Engineer: The target is gamma interferon inducible lysosomal thiol reductase from Polypedilum vanderplanki.

Target sequence: MFLKFSLIFFLTFLKISEGILKVDIFLESECKSSKQFLQEQIKPNYEQIKGDVLLTFVPFGKSHSITNTSGIFFECQHGHFECHNNIFLSCALNLITESDLRTQFMICAMDYSTPLNHCASEVGLKIREVHECAESNDGIELQLENEKKTTPIIEMSGHVPTIVFNEIYDKNDDEKAFMNFLEIVKEKI

Starting minibinder: MKNYSVEEYAEHAKKMPGKPLKYLEKRLEELKFIIEVAEEKGNEENYKLFKKYYEVFLKVYEELKK

Co-folded model of the target and the binder:
Amino acid sequence: MFLKFSLIFFLTFLKISEGILKVDIFLESECKSSKQFLQEQIKPNYEQIKGDVLLTFVPFGKSHSITNTSGIFFECQHGHFECHNNIFLSCALNLITESDLRTQFMICAMDYSTPLNHCASEVGLKIREVHECAESNDGIELQLENEKKTTPIIEMSGHVPTIVFNEIYDKNDDEKAFMNFLEIVKEKI
Amino acid sequence: MKNYSVEEYAEHAKKMPGKPLKYLEKRLEELKFIIEVAEEKGNEENYKLFKKYYEVFLKVYEELKK
């Protein structure tokens, strides 16, 4: 009896551990397709799948860092305002401890009409704290980590957004995710 | 890779899906806070840059309202 209970508990633990689908979403704050993915694929489907996925949002895209004698700076596909907004997103995501709230924040933040401050407030963040992070070395360090994660992925995909399942880039999975996220998630869980 | 100037980003903003006036309103509100924090932190480069964004976006916003 004890051995049978231990085996059942062990097998149940293995299924729980293997049942979470990791999804990395590489995006840019000012990218039309990144906003479209969040609004048309994540927003309408998230409540149905949230128990089966771990979503990670990486706001960096086709940006790159520049280091000179004055410090570290970023160049971003949609200009320096995108650089700032990417840092704001990363600061907010870092301050949010719950995965569900990070997803709710990103759905709001990638909306076309909702101010970023409102989105941060809706998930319980102190707006001043997020802006102070975005003006600080903490914001720069977050973006350097995002660059490290993003650059090799974008080199493979060539586009933004890029969707990666279980840390393995697959072109067909990425394309399916953009066109019908719910369908590809159901195939993988 | 494409890097937008302030003016190029303003043209990009006009083409955002949805209501371009609402998009610009959200950006103008956000820029007020960004400028305030940059000034308080003594970040002169960000202060000047985002003041320029604000001025250009406001001009585009007022033009679209006509």
């Amino acid at each position: 009896m004890f051995l049978k209970f231990s085996l059942i508990f062990f097998l149940t633990f293995l299924k729980i551990s293997e049942g979470i689908l990791k999804v990395d979403i590489f995006l840019e704050s000012e990218c039309k397709s990144s906003k479209q993915f969040l609004q048309e694929q994540i927003k309408p489907n998230y409540e149905q799948i949230k128990g089966d996925v771990l979503l990670t949002f990486v706001p960096f895209g086709k940006s790159h860092s520049i280091t000179n004698t004055s410090g570290i700076f970023f160049e971003c596909q949609h200009g320096h305002f995108e650089c700032h907004n990417n840092i704001f997103l990363s600061c907010a995501l870092n301050l949010i401890t719950e995965s569900d709230l990070r997803t709710q924040f990103m759905i709001c933040a990638m909306d076309y009409s909702t101010p970023l401050n409102h989105c941060a407030s809706e998930v319980g963040l102190k707006i001043r704290e997020v802006h102070e992070c975005a003006e600080s070395n903490d914001g720069i360090e977050l973006q350097l980590e995002n660059e490290k994660k993003t650059t090799p992925i974008i080199e493979m995909s060539g586009h933004v957004p890029t969707i990666v399942f279980n840390e393995i880039y697959d072109k067909n999975d990425d394309e399916k995710a953009f066109m019908n996220f719910l369908e590809i998630v159901k195939e993988k869980i | 890779m494409k890097n937008y100037s302030v003016e190029e980003y303003a043209e990009h903003a006009k083409k955002m899906p949805g209501k371009p006036l609402k998009y610009l309103e959200k950006r103008l509100e956000e820029l007020k806070f960004i400028i305030e924090v940059a000034e308080e932190k003594g970040n002169e480069e960000n202060y000047k840059l985002f003041k320029k964004y604000y001025e250009v976006f406001l001009k585009v916003y007022e033009e679209l309202k006509k």

Analyst: All structures and binding outcomes here are computed predictions, unconfirmed by measurement.

Engineer: With the starting binder as the template, are Tyr4→Pro, Tyr9→Ile, Tyr23→Glu and Ile35→Val bad news for binding?

Analyst: Yes, predicted binding suffers greatly. In the template, Tyr9 and Tyr23 hydrogen-bond to target Glu30. Isoleucine lacks their hydroxyl and glutamate could repel that acid, but the variant has no reliable pose to check this against.

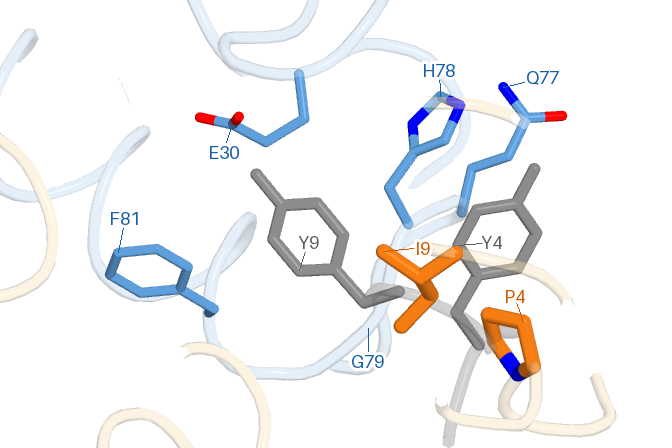
Tyr9→Ile and Tyr4→Pro overlaid on the template pose near target Glu30, His78 and Phe81, with old side chains gray, new ones orange and target residues blue. The close-ups each come from a single predicted structure, whose polar contacts are dashed; the description keeps to bonds found in a majority of the models.

Engineer: Does the variant with Lys15→Trp, Phe33→Tyr, Phe50→Ile and Tyr53→Asn enhance binding?

Analyst: No, it sharply reduces predicted binding, and its placement is uncertain. The template's Phe50 and Tyr53 both lie against target Phe81, so losing their rings may contribute.

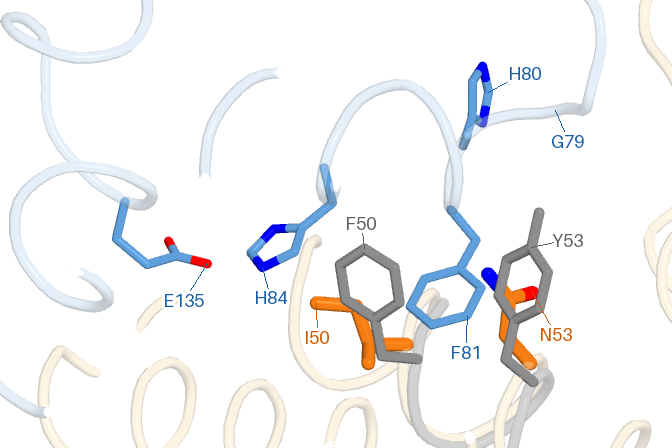
Tyr53→Asn and Phe50→Ile overlaid on the template pose near target His80, Phe81 and His84.

Engineer: My colleague thinks Tyr9→Ile with Asn46→Gln binds more poorly than the template. Is that true?

Analyst: Yes, far more poorly in the prediction. Binder Gln46 keeps the hydrogen bond to target Glu135, whereas Ile9 loses tyrosine's contacts with target Glu30, His78 and Phe81, making it the likelier cause.

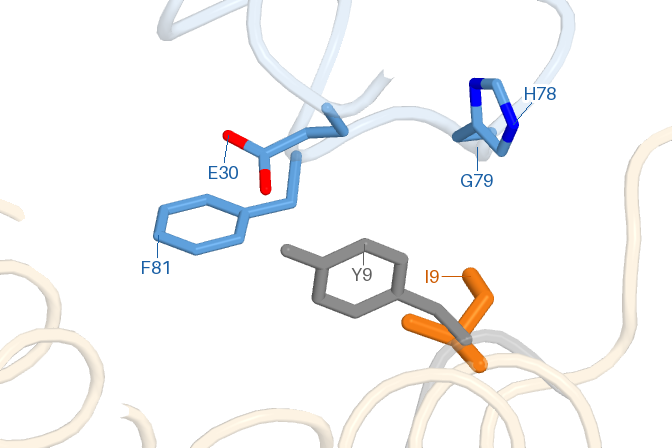
Tyr9→Ile beside target Glu30, His78 and Phe81.

Engineer: Is Tyr4→Ser with Phe33→Gln worse than the template?

Analyst: Yes, it is predicted to be far worse. Binder position 4 lets go of target His78, and position 33 keeps target His131 but loses Asn117. Binder Tyr9 also loses its hydrogen bond. The smaller polar side chains probably cover these surfaces less well.

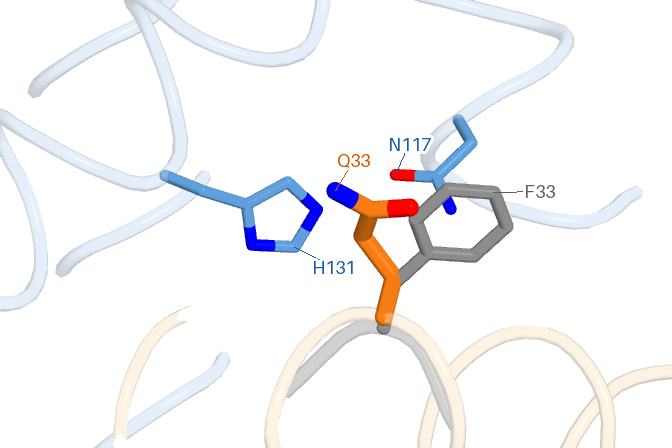
Phe33→Gln beside target Asn117 and His131.

Engineer: Verdict on Tyr9→Lys with Pro17→Val?

Analyst: Highly detrimental, as modelled. Binder Lys9 bonds to the backbone of target His78 but gives up Glu30 and Phe81. In the binder's loop, Val17 loses proline's contacts with target Lys32 and Tyr112. The new bond apparently cannot replace that packing.

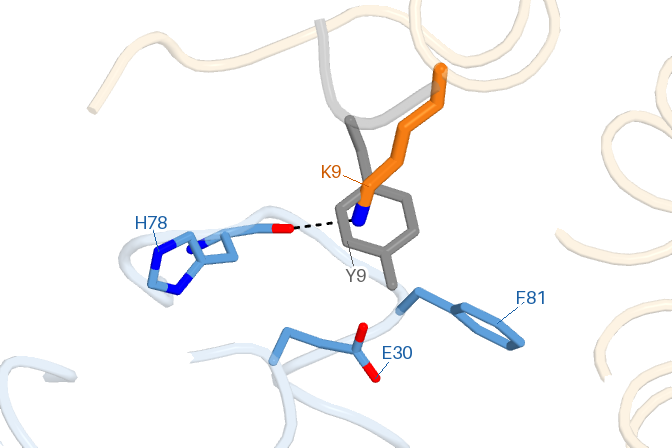
Tyr9→Lys beside target Glu30, His78 and Phe81.

Engineer: Frankly, are Tyr9→Phe, Arg27→His, Phe33→Glu and Glu36→Lys bad news?

Analyst: Yes, computed binding drops steeply, with no dependable pose. The template's Arg27 forms a salt bridge with target Glu30. A shorter, mostly neutral histidine, plus the loss of Tyr9's hydroxyl, could leave that acid poorly partnered.

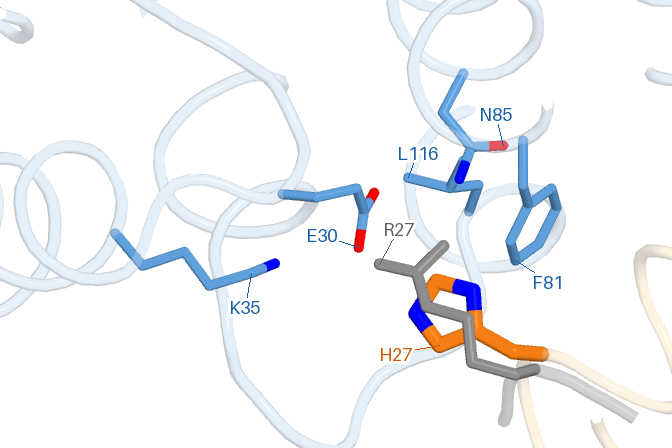
Arg27→His overlaid on the template pose near target Glu30, Lys35 and Phe81.

Engineer: Does Pro17→Lys with Asn43→Leu enhance binding?

Analyst: No, it reduces predicted binding. Binder Lys17 loses proline's packing against target Lys32 and Tyr112. Binder Leu43 touches target Glu135, but its nonpolar side chain cannot supply asparagine's hydrogen bond. Either loss could matter.

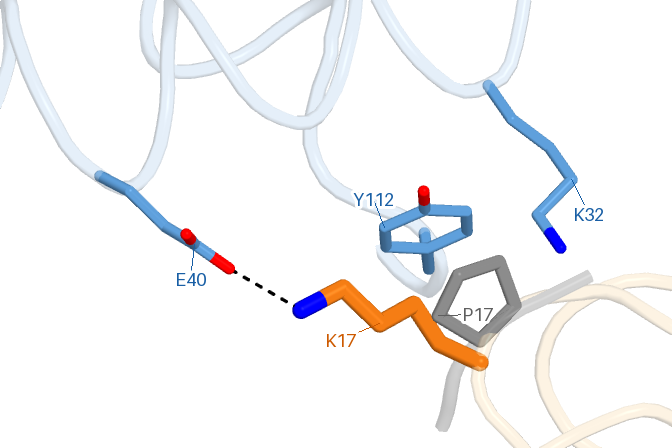
Pro17→Lys near target Lys32 and Tyr112.

Engineer: My colleague expects Asn3→Lys with Tyr4→Pro to bind more poorly. Do you agree?

Analyst: No, it is predicted to bind more strongly and becomes the template. Binder Asn3 only grazes target residues 75–77, whereas Lys3 rests against target Gly79. Binder Pro4 retains the contact with target His78 and may stiffen the loop, though neither change is tested alone.

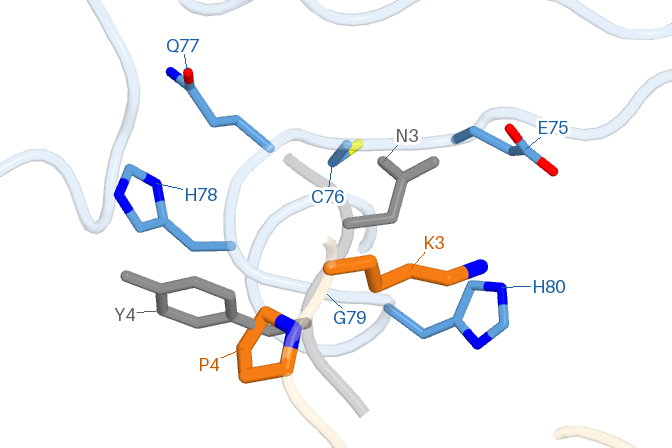
Asn3→Lys and Tyr4→Pro beside target Glu75, Gln77, His78 and Gly79.

Engineer: Is the variant with Lys3→Leu, Tyr9→Phe, Glu30→Ala and Ile34→Val worse than this new template?

Analyst: Yes, far worse by prediction, and it cannot be placed reliably. It removes the groups through which binder Tyr9 bonds to target Glu30 and the binder's own Glu30 bonds to the backbone of target Leu116. Those losses plausibly contribute.

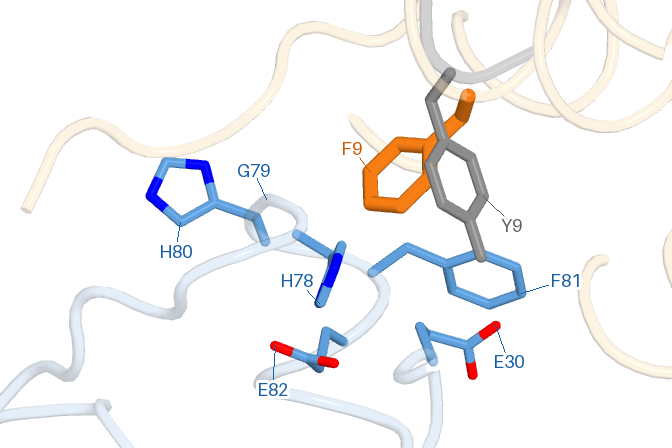
Tyr9→Phe overlaid on the template pose near target Glu30 and Phe81.

Engineer: Verdict on Met1→Glu, Lys26→Arg, Glu29→Lys and Glu40→Asp?

Analyst: Strongly detrimental in the prediction, with no trustworthy pose. The template's Lys26 fits along target residues 112–115, its Glu29 touches target Pro115, and its Glu40 pairs with target Arg128. Bulkier arginine, a reversed charge or shorter aspartate might each disturb that fit.

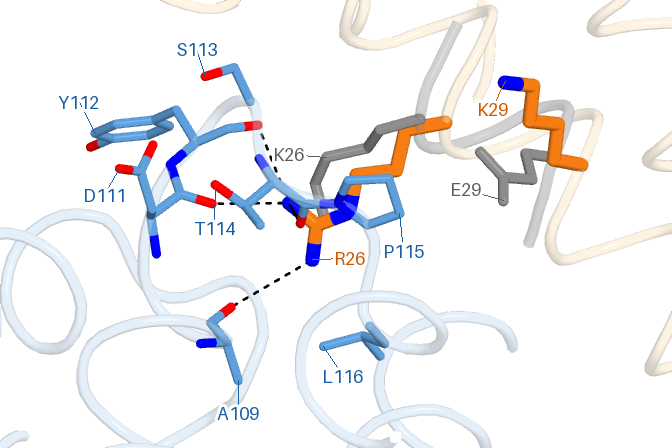
Lys26→Arg and Glu29→Lys near target Tyr112, Ser113, Thr114 and Pro115.

Engineer: Are Tyr9→Ile, Arg27→His, Glu30→Tyr and Phe33→Val bad news?

Analyst: Yes, modelled binding suffers badly. Binder Tyr30 gains a hydrogen bond to target Asn85 but drops the one to Leu116. Binder Ile9 and His27 lose the bonds to target Glu30, and Val33 covers less than phenylalanine. The losses seem to outweigh the gain.

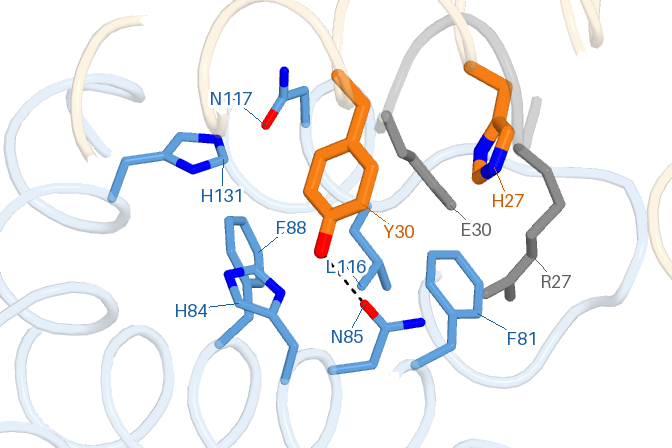
Glu30→Tyr and Arg27→His among target Phe81, Asn85, Phe88 and Leu116.

Engineer: Do Lys26→Phe, Glu40→Ala, Asn43→Val and Leu49→Val enhance binding?

Analyst: No, they reduce predicted binding. The binder adopts a different pose, with its Phe26 against target Glu145, Lys148 and Lys149. Removing polar links to target Thr114, Arg128 and Glu135 may destabilize the original arrangement.

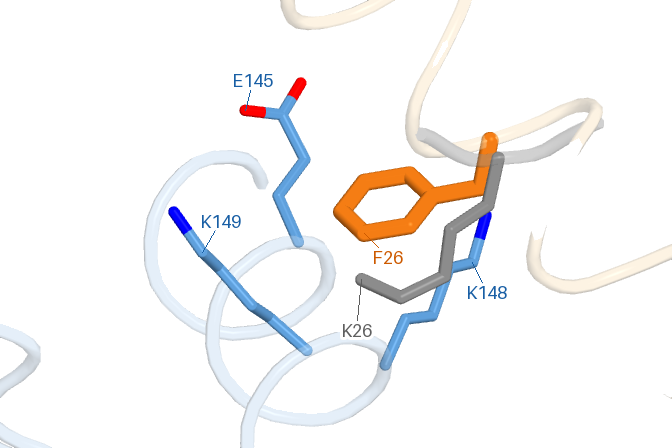
Lys26→Phe near target Glu145, Lys148 and Lys149, with the template overlaid on the new pose.

Engineer: Is it true, as my colleague thinks, that Lys22→Phe, Phe33→Ser, Glu40→Asn and Phe57→Ala weaken binding?

Analyst: Yes, predicted binding is much weaker and the pose is unresolved. The template's Phe33 covers target Asn117, Ile127 and His131, and its Phe57 meets target Phe81. Serine and alanine are probably too small to substitute.

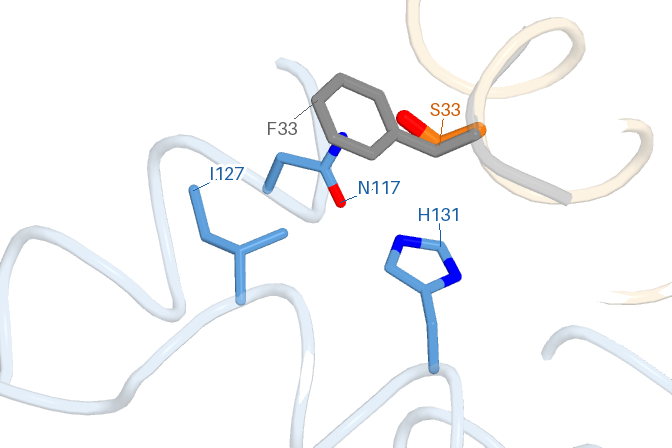
Phe33→Ser overlaid on the template pose near target Asn117, Ile127 and His131.

Engineer: Is the variant with Lys2→Phe, His12→Asp, Lys15→Arg and Lys41→Met worse than the template?

Analyst: No, it is predicted to be better and becomes the template. Binder Asp12 forms a salt bridge with target Lys32, where histidine has no stable contact, while Arg15 only brushes that lysine. Binder Phe2 settles against target Gln77, and binder Met41 reaches target Glu135 as well as Glu132. Charge pairing and added packing may both help.

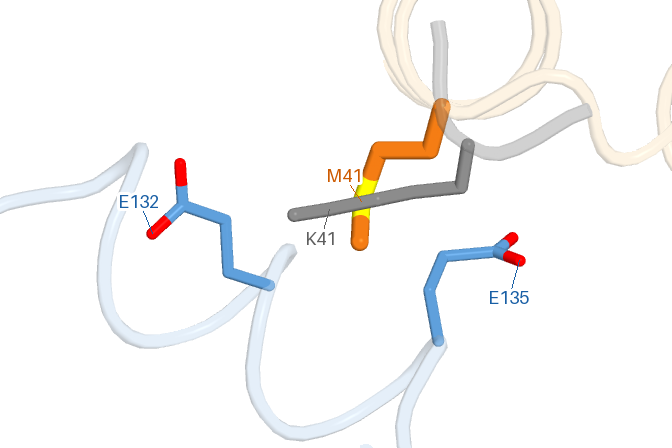
Lys41→Met beside target Glu132 and Glu135.

Engineer: Verdict on Tyr23→Glu with Asn46→Ser?

Analyst: Very detrimental, as computed. Binder Ser46 still bonds to target Glu135, but Glu23 scarcely reaches target Tyr112, and binder Asp12's salt bridge disappears. Lost aromatic packing at position 23 is a plausible cause.

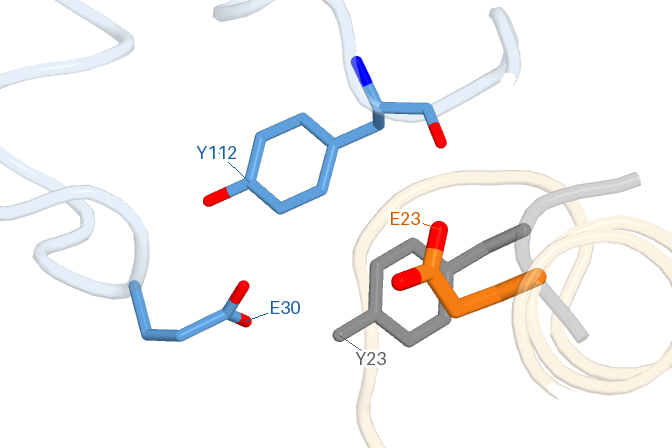
Tyr23→Glu near target Glu30 and Tyr112.

Engineer: Is Met1→Gly with Glu30→Tyr bad news?

Analyst: Yes, predicted binding falls sharply. Binder position 1 hardly touches the target either way. Binder Tyr30 reaches target Asn85 and Phe88 but loses the bond to Leu116's backbone, while binder Lys26 slips off target Tyr112 and Ser113. The bulky ring may displace neighbouring contacts.

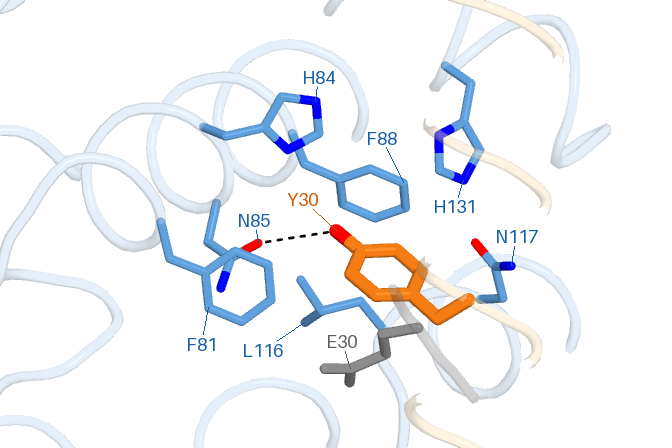
Glu30→Tyr among target Phe81, Asn85, Phe88 and Leu116.

Engineer: Which design is best overall?

Analyst: The one carrying Lys2→Phe, Asn3→Lys, Tyr4→Pro, His12→Asp, Lys15→Arg and Lys41→Met. It has a confidently modelled interface and is predicted to bind far better than the start.

Final sequence: MFKPSVEEYAEDAKRMPGKPLKYLEKRLEELKFIIEVAEEMGNEENYKLFKKYYEVFLKVYEELKK

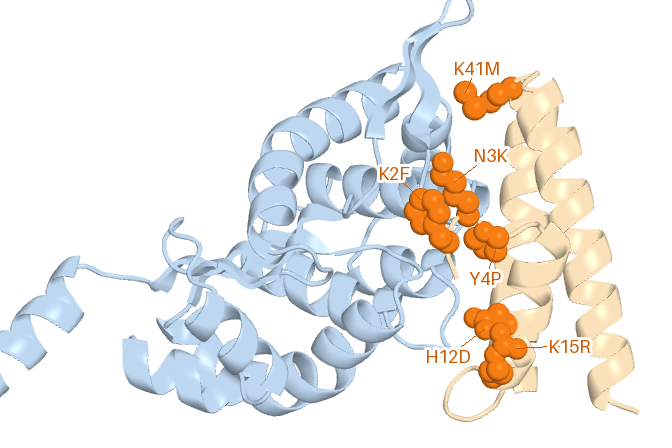
The final complex, with the target pale blue, the binder pale orange and the changed side chains as orange spheres.

Engineer: What does this target want from a binder?

Analyst: Every trial combines changes, so individual roles are inferred. The predictions favor binder Tyr9 and Arg27 as polar partners for target Glu30, with the binder's rings at 9, 50, 53 and 57 around target Phe81. Along the binder's second helix, they favor Tyr23 and Lys26 against the target's 112–115 loop, Glu30 bonded to the backbone of target Leu116, and Phe33 against target His131.

At the edges, they favor binder Phe2, Lys3 and Pro4 along target residues 75–78, acids at binder 12 and 40 facing target Lys32 and Arg128, and binder Met41 with hydrogen-bond donors at 43 and 46 around target Glu135. They disfavor shrinking the central aromatics, removing partners of target Glu30, replacing binder Pro17, or trading binder Glu30's hydrogen bond for bulk, even when that bulk makes new contacts.